Designing a minibinder against a dynein heavy chain

The target is a cytoplasmic-like dynein heavy chain from Bilateria, possibly a single domain of it: MAKPGYKPGLSKYESQMTGTNCVLEIKDEYILLAEHTEDCRDVHHRQSCQCHVTTICNMRDRAMREAVKSIKKQHLVEVRSMGNPPAMVKLALESVCLLLGENATDWKQIRTVIIRDNFITTIVNFDTNDLTDDIRLKMKQKYLDNPDFNFVNVNRASLACGPLVKWAIAQVNYAEMLNRVDPLRQELKNLERTANTNKLKGEEVNKLISQLEKSIAAYKEEYAMLISQAQAIKTDLANVQGK

The starting binder is a 70-residue helical miniprotein: SKIETLILLAELALFIMFSPDEGSEKIVEKILKSFPELSPKAVKVVKDFQKGPNKNVSDFWDKAKKAIND

In silico complex, binder last:
Amino acid sequence: MAKPGYKPGLSKYESQMTGTNCVLEIKDEYILLAEHTEDCRDVHHRQSCQCHVTTICNMRDRAMREAVKSIKKQHLVEVRSMGNPPAMVKLALESVCLLLGENATDWKQIRTVIIRDNFITTIVNFDTNDLTDDIRLKMKQKYLDNPDFNFVNVNRASLACGPLVKWAIAQVNYAEMLNRVDPLRQELKNLERTANTNKLKGEEVNKLISQLEKSIAAYKEEYAMLISQAQAIKTDLANVQGK
Amino acid sequence: SKIETLILLAELALFIMFSPDEGSEKIVEKILKSFPELSPKAVKVVKDFQKGPNKNVSDFWDKAKKAIND
């Protein structure tokens, strides 16, 4: 059915939509979204394309949380019942505890966290914005920089721990990139606000220029009329003097 | 602008990190083609990140910033 490393939730979603086009639309969703922006050549096109990419990343974050939610109970019970876990199991669960902000460094402490009834729901509902810079840096230094700390190695040791580590790695990488992108997004919004304000000011100045041009034209017409009147008076005066 | 370009490169990196390798290459290529104003250096940074075995966000960011300033 699914190959090793495939996300089961995505595969199910692709196959369960209506008709054969459902599979193509979801599977090629990334391509279709990018193709919808192919003909746009302005700032709105780029923002729309970036919005689609962000949407797809959010959907995949949800899929990782669904994989954690779908961990089989027997695999969780197996890990919770270990008195002396394999090194990879301890490493994986230690990393999850750190990401959740728990002070758990030995197996006894780690077990107190993972046996909680709400352990899985806490992960599923985890807000990436709650991931502090301190925890993110520790996660990187202790775990992500270790080449043995990856989904394949952990999943081989425990089918419960694989999805947990995959989720944890994704959370740290996502948070790290958001920390770099969010200030730029805010700066871009500020620049757009300033540009719009300047556009409105320019429109106001153009209105004033148009009003002044109309006034000048009216004064020119009035001046021409006064010159004509003066010439007529001058002509009349000459006629009277000649009598 | 440089800010919009850097945000685009960062979002492509996020997409690469969350996507299976098979599906993401076609989409990344389509998106890169939609922005012909991207320098060859910027395109290379994204493609190298996609092909690399280790996804290092700090390394990507440093290279992306250099690519848009050149």
């Amino acid at each position: 059915m699914a190959k090793p490393g495939y996300k089961p939730g995505l595969s199910k979603y692709e196959s369960q939509m209506t008709g054969t086009n459902c599979v193509l639309e979801i599977k090629d969703e990334y391509i279709l979204l990018a193709e919808h922006t192919e003909d746009c050549r302005d700032v709105h096109h780029r923002q729309s394309c970036q919005c689609h990419v962000t949407t797809i990343c959010n959907m995949r974050d949800r899929a990782m949380r669904e994989a954690v939610k779908s961990i089989k109970k027997q695999h969780l019970v197996e890990v919770r019942s270990m008195g002396n876990p394999p090194a990879m199991v301890k490493l994986a669960l230690e990393s999850v505890c750190l990401l959740l902000g728990e002070n758990a460094t030995d197996w006894k402490q780690i077990r107190t966290v993972i046996i909680r009834d709400n352990f899985i729901t806490t992960i599923v509902n985890f807000d990436t914005n709650d991931l502090t810079d301190d925890i993110r840096l520790k996660m990187k230094q202790k775990y992500l920089d270790n080449p043995d700390f990856n989904f394949v190695n952990v999943n081989r040791a425990s089918l419960a721990c694989g999805p947990l580590v995959k989720w944890a790695i994704a959370q740290v990488n996502y948070a790290e990139m958001l920390n770099r992108v969010d200030p730029l997004r805010q700066e871009l919004k500020n620049l757009e606000r300033t540009a719009n304000t300047n556009k409105l000011k320019g429109e106001e100045v153009n209105k004033l220029i148009s009003q002044l041009e109309k006034s000048i034209a009216a004064y020119k017409e009035e001046y021409a009329m006064l010159i004509s009147q003066a010439q007529a008076i001058k002509t009349d005066l000459a006629n009277v003097q000649g009598k | 602008s440089k800010i919009e370009t850097l945000i685009l490169l960062a979002e492509l990196a996020l997409f690469i990190m969350f996507s299976p390798d098979e599906g993401s290459e076609k989409i990344v290529e389509k998106i890169l083609k939609s922005f012909p104003e991207l320098s060859p250096k910027a395109v290379k940074v994204v493609k190298d990140f996609q092909k690399g075995p280790n996804k290092n966000v700090s390394d990507f960011w440093d290279k992306a910033k250099k690519a848009i300033n050149d």

The site is largely helical. It includes a target stretch from Ala170 to Glu192, where nonpolar side chains alternate with polar and charged ones, and the binder starts with its first and fourth helices against it. All structures and outcomes here are computed predictions, with no experiment behind them. Each round makes replacements in the working design, the best binder so far, and is compared with it.

What happens with alanine in place of the binder's Ser19, a loop residue with no steady hold on the target? The modelled interaction gets stronger, and Ala19 enters the working design. It only grazes the target's Cys57 and Arg62, but the binder shifts, so that its Phe18 trades target Arg60 for Met59 and makes a backbone hydrogen bond to Arg62. The gain may come from this repositioning.

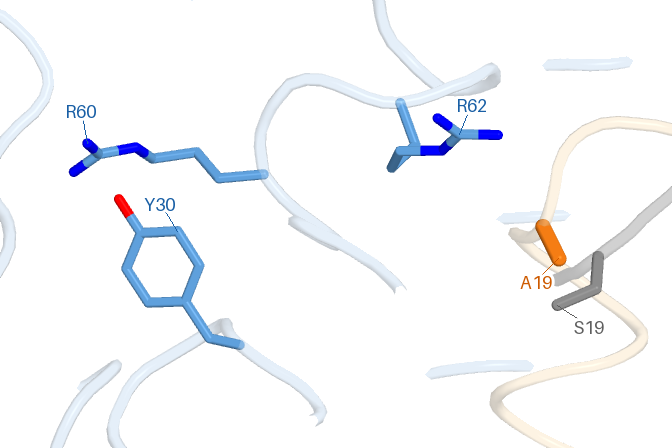
Alanine in place of Ser19 near target Tyr30, Arg60 and Arg62, with the old side chain gray, the new one orange and target residues blue. Here and below, any dashes link polar atoms that lie close in one sampled model; the discussion ignores those that don't recur across predictions.

And alanine in place of Ser24, in the binder's second helix, also without a steady target contact? This weakens the modelled interaction, so serine stays. The alanine is no closer to engaging the target, while the binder moves and loses its hydrogen bond to target Arg62. Local contacts do not explain why.

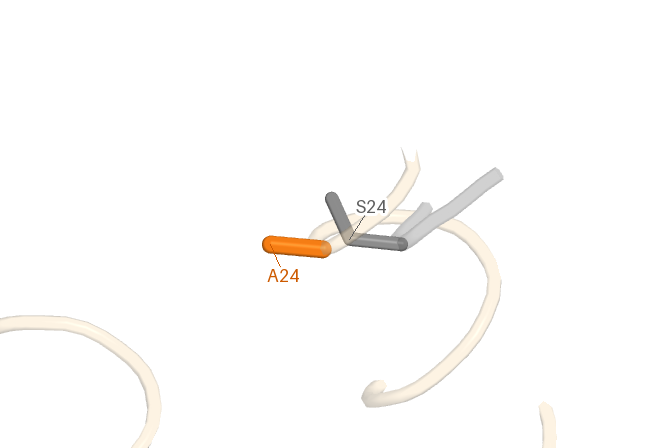
Alanine in place of Ser24, with no target residue close enough to draw.

What about lysine in place of Ile7, isoleucine in place of Val45 and phenylalanine in place of Trp61? The binder's Ile7 rests on target Val181, Leu184 and Arg185, and its Trp61 on Met177, Arg180, Val181 and Leu184; Val45, in its third helix, has no lasting partner. The modelled interaction becomes far weaker, with no reliable placement of the binder, and the set is dropped. A charge on a nonpolar patch and a smaller ring are both plausible causes, but they cannot be separated here.

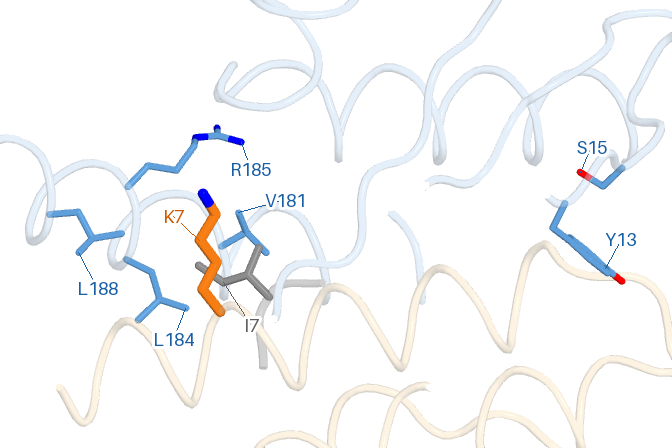
Lysine in place of Ile7, with target residues including Val181, Leu184 and Arg185.

How does valine fare in place of Phe60, which lies in the binder's fourth helix against target Met177? The modelled interaction is weaker, and phenylalanine is retained. Valine loses the contact, probably for lack of reach, and the binder shifts. Its Lys55 finds hydrogen bonds to the target backbone at Leu144 and Phe149, but those to Arg62 and Glu176 disappear.

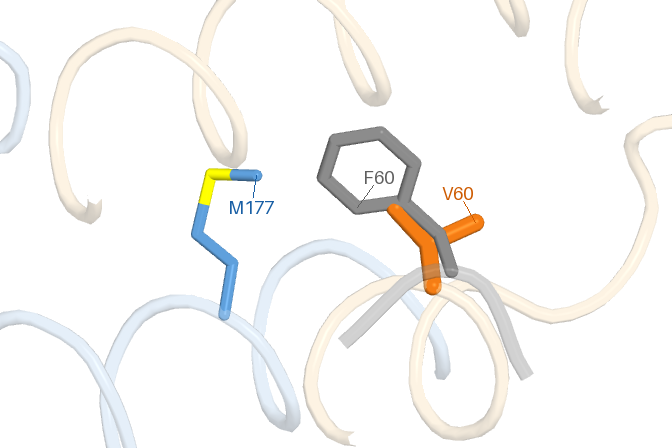
Valine in place of Phe60, beside target Met177.

What follows from phenylalanine in place of Ile3, which touches target Leu184 and Glu187 from the start of the binder's first helix? A much weaker modelled interaction follows, and Ile3 remains. The binder cannot be positioned with confidence, perhaps because a rigid ring does not fit where the branched chain did.

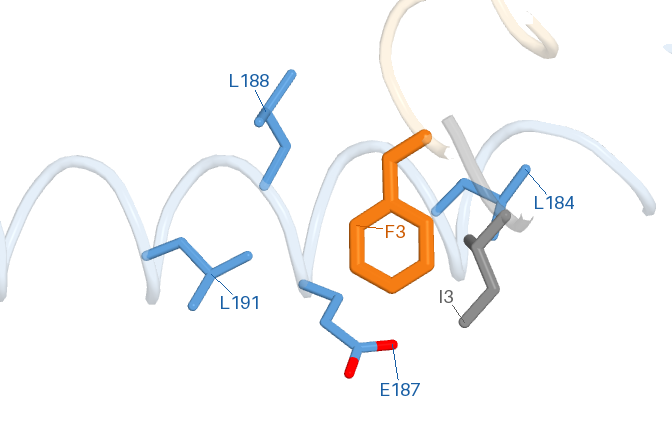
Phenylalanine in place of Ile3, near target Leu184, Glu187, Leu188 and Leu191.

What does leucine do in place of Phe15, a first-helix residue lying against the target's Ile31 and Ile56? It makes the modelled interaction weaker and is not adopted. Leucine keeps Ile31 but loses Ile56, and the binder slips away from target Met59 and Arg62. The broader ring seems to cover this surface better.

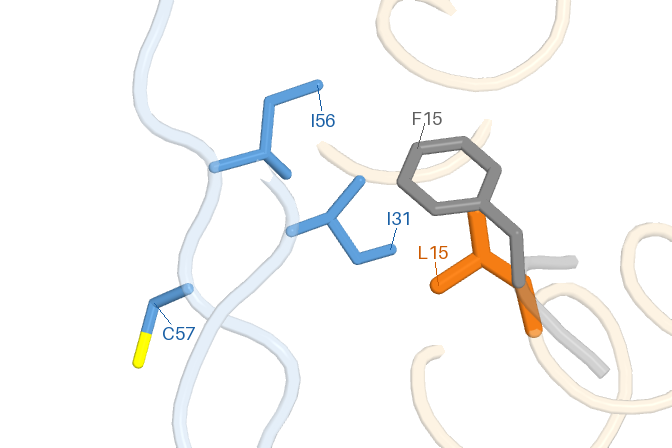
Leucine in place of Phe15, near target Ile31, Ile56 and Cys57.

What comes of valine in place of both Ala10 and Glu11, with glutamate in place of Pro20? The binder's Ala10 meets target Met177, its Glu11 hydrogen-bonds to Ser15 and touches Ile26, and its loop residue Pro20 leans on Arg62. The modelled interaction weakens sharply, no dependable pose emerges, and all three are discarded. Crowding, a lost hydrogen bond or a looser loop could each contribute.

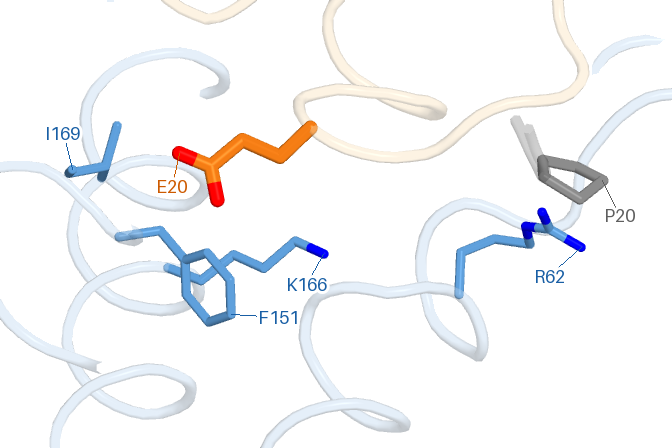
Glutamate in place of Pro20, laid onto the earlier design's pose, near target Arg62, Phe151, Lys166 and Ile169.

How about valine in place of Ile3, tryptophan in place of Met17 and glutamine in place of Lys30? These binder residues respectively touch target Leu184 and Glu187, rest on Asn173, and form a salt bridge with Glu35. The result is a far weaker modelled interaction, leaving the working design unchanged. With no trustworthy pose, the loss cannot be assigned to the shorter chain, the added bulk or the missing charge.

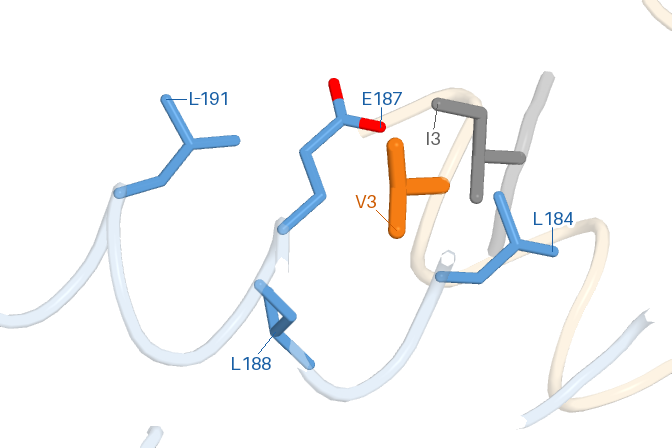
Valine in place of Ile3, near target Leu184, Glu187, Leu188 and Leu191.

What is the effect of serine in place of Val57, which sits in the binder's fourth helix against target Asn173, Glu176 and Met177? The modelled interaction gets much weaker and the predicted pose becomes uncertain, so valine stays. Although some of these partners are polar, a small hydroxyl side chain probably cannot supply valine's nonpolar cover over Met177.

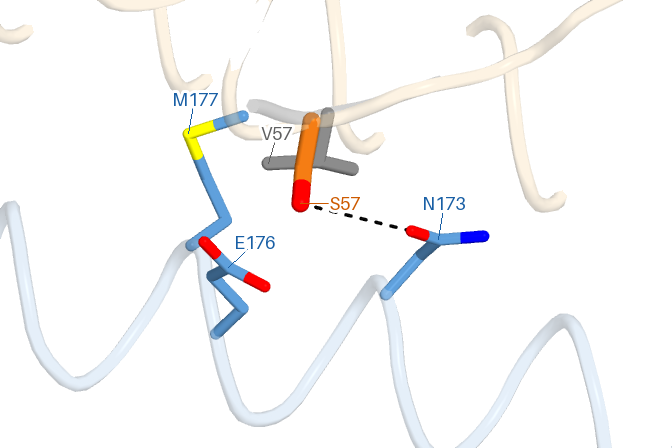
Serine in place of Val57, near target Asn173, Glu176 and Met177.

What about leucine alone in place of Ala10, the binder's small first-helix contact with target Met177? The modelled interaction is far weaker, with no convincing pose, and alanine is kept. The helices probably approach too closely here for a larger side chain, which would also fit the earlier set containing valine at this position.

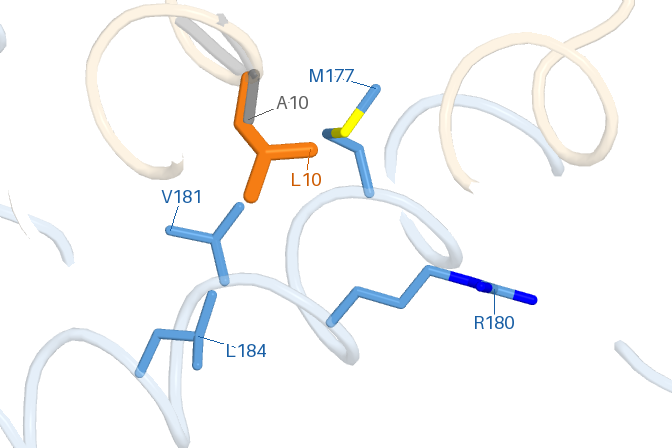
Leucine in place of Ala10, laid onto the earlier design's pose, near target Met177, Arg180, Val181 and Leu184.

How does methionine do in place of Leu14, one turn along the binder's helix and against target Tyr174 and Met177? The modelled interaction strengthens, and Met14 is carried forward. It keeps both partners and adds Leu178, suggesting that a longer, flexible chain fills this nonpolar space better. Nearby, the binder's Met17 gains target Met177 and its Pro20 gains Ala63. Its Phe18 returns to Arg60, giving up Met59 and the Arg62 hydrogen bond, which therefore seems dispensable.

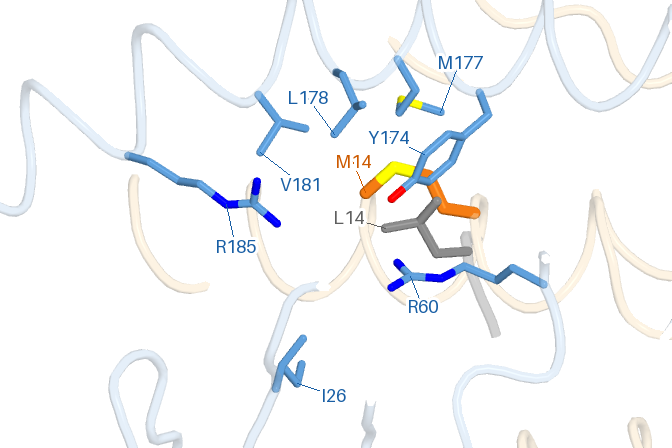
Methionine in place of Leu14, with target residues including Tyr174, Met177 and Leu178.

What happens with glutamate in place of Lys26, phenylalanine in place of Lys30 and histidine in place of Phe35? In the binder's second helix, Lys26 has no steady partner, while Lys30 touches target Leu33 and pairs with Glu35. Its loop residue Phe35 lies on target Tyr13, Glu14, Ser15 and Leu24. The modelled interaction gets stronger, and all three join the working design. The pose shifts, with Phe30 against target Tyr30, His35 touching and hydrogen-bonding to target His52, and Glu26 unengaged. The binder's Ile7 and Glu11 now reach target Val53, and Glu11 also Ile56. The ring contacts may favor this new seating, though no replacement can be credited alone.

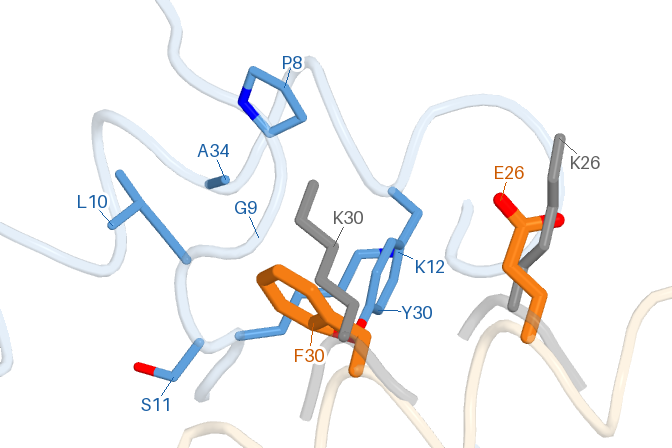
Phenylalanine in place of Lys30 and glutamate in place of Lys26, with target residues including Lys12, Tyr30 and Ala34.

And tyrosine in place of Leu6, valine in place of Ala13 and leucine in place of Phe15? Along the binder's first helix, Leu6 touches target Leu184, Ala13 grazes Met177, and Phe15 now covers Met59, Arg60 and Ala63. The modelled interaction weakens greatly, and none is kept. Tyr6 holds Leu184 and Val13 presses on Met177, but Leu15 moves to target Ile31, and the shifted binder loses contacts with Val53 and between its Ala10 and Met177. Leu15 is a suspect given its earlier result, though the others may share the cost.

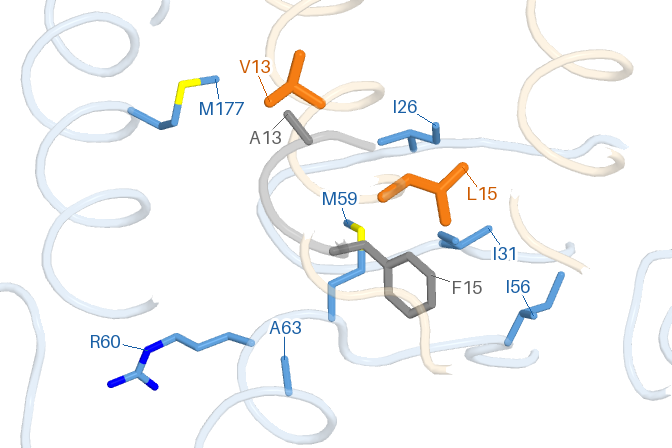
Leucine in place of Phe15 and valine in place of Ala13, with target residues including Ile31, Met59, Arg60, Ala63 and Met177.

What if leucine in place of Phe15 comes with leucine in place of Val57 and asparagine in place of Ser58? Besides Phe15's patch, this involves target Asn173, Glu176, Met177 and Arg180, which Val57 touches, and Ser58's hydrogen bonds to Glu176 and Arg180. A far weaker modelled interaction results, and the set is left behind. As the pose shifts, Leu15 meets only target Ile56, Leu57 keeps Glu176 and Met177, and Asn58 bonds only to Arg180. Fit appears to suffer on both helices, with the individual shares unknown.

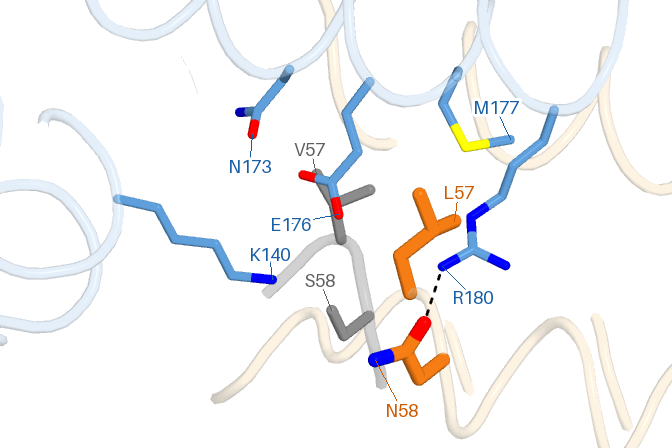
Leucine in place of Val57 and asparagine in place of Ser58, with target residues including Asn173, Glu176, Met177 and Arg180.

What does phenylalanine do in place of the binder's Leu6, against target Leu184? The modelled interaction is essentially unchanged, so leucine stays. The ring keeps the same partner, while the binder's Ile7 swaps target Val53 for Leu188 and its Ser58 loses the Glu176 bond. There seems to be room for bulk here, but little reward.

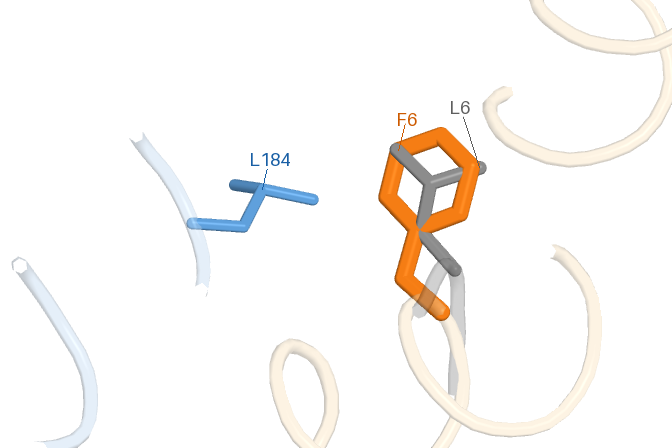
Phenylalanine in place of Leu6, beside target Leu184.

How does glutamine fare in place of Phe18, which ends the binder's first helix among target Ala63, Met64, Ala170, Gln171 and Tyr174? The modelled interaction becomes much weaker, and phenylalanine remains. Glutamine touches only Arg62 and Tyr174, and the first helix loses contacts with target Val53 and Ile56 as the binder shifts. A polar amide probably cannot fill this largely nonpolar pocket as the ring does.

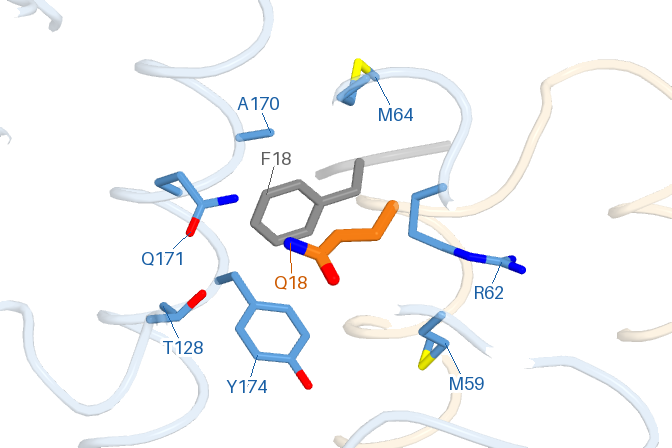
Glutamine in place of Phe18, with target residues including Arg62, Met64, Ala170, Gln171 and Tyr174.

What about aspartate in place of the binder's Trp61, which spans target Met177, Arg180, Val181 and Leu184? The modelled interaction is far weaker, no reliable pose is found, and tryptophan is kept. Despite the nearby arginine, a short charged group probably leaves too much nonpolar surface uncovered. The earlier set with phenylalanine here is also consistent with a need for size.

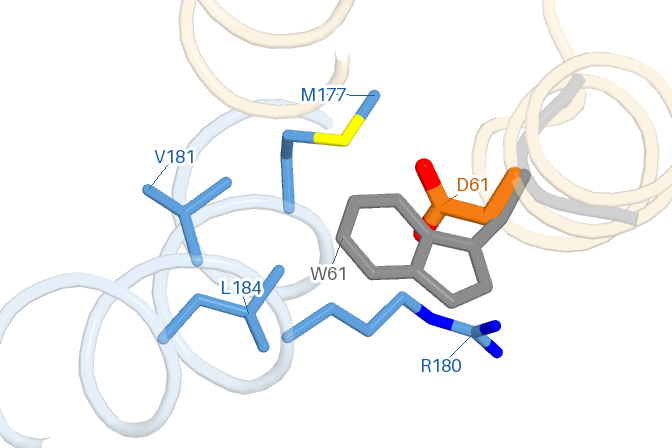
Aspartate in place of Trp61, laid onto the earlier design's pose, near target Met177, Arg180, Val181 and Leu184.

The best design overall carries Met14, Ala19, Glu26, Phe30 and His35. Its modelled interaction is far stronger than the starting binder's, and its interface is predicted with confidence: SKIETLILLAELAMFIMFAPDEGSEEIVEFILKSHPELSPKAVKVVKDFQKGPNKNVSDFWDKAKKAIND

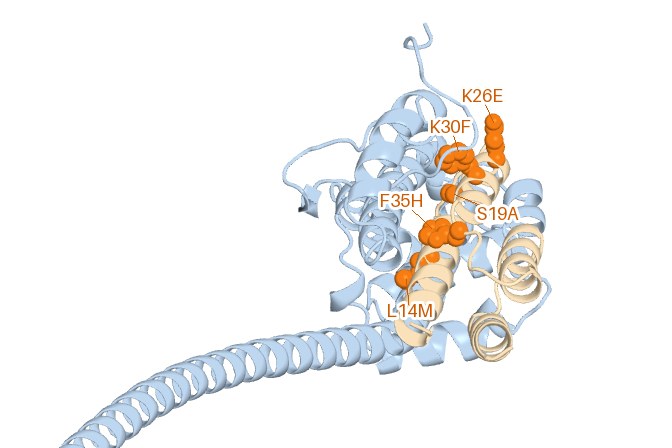
The whole final complex, with the target pale blue, the binder pale orange and side chains that differ from the start as orange spheres.

The predictions favor a binder that closely covers the target's nonpolar strip from Tyr174 to Leu184, especially Met177. On the binder, that means a small Ala10, a flexible Met14, a compact nonpolar Val57 and large rings at Phe60 and Trp61. Ile3 and Ile7 continue the cover along the helix, while position 6 accepts leucine or phenylalanine. Binder Phe15 suits the target surface around Met59, and Phe18 the pocket between Met64 and Tyr174, with alanine preferred next door at 19.

Around this core, the best model has binder Glu11 paired with target Arg60 and Arg185, and binder Ser58 hydrogen-bonded to Glu176 and Arg180, though neither is tested alone. Binder Phe30 and His35, favored as a set with Glu26, meet target Tyr30 and His52. The predictions argue against added bulk at binder positions 3 and 10, smaller side chains at 15 and 60, polar or charged ones at 18, 57 and 61, and alanine at 24.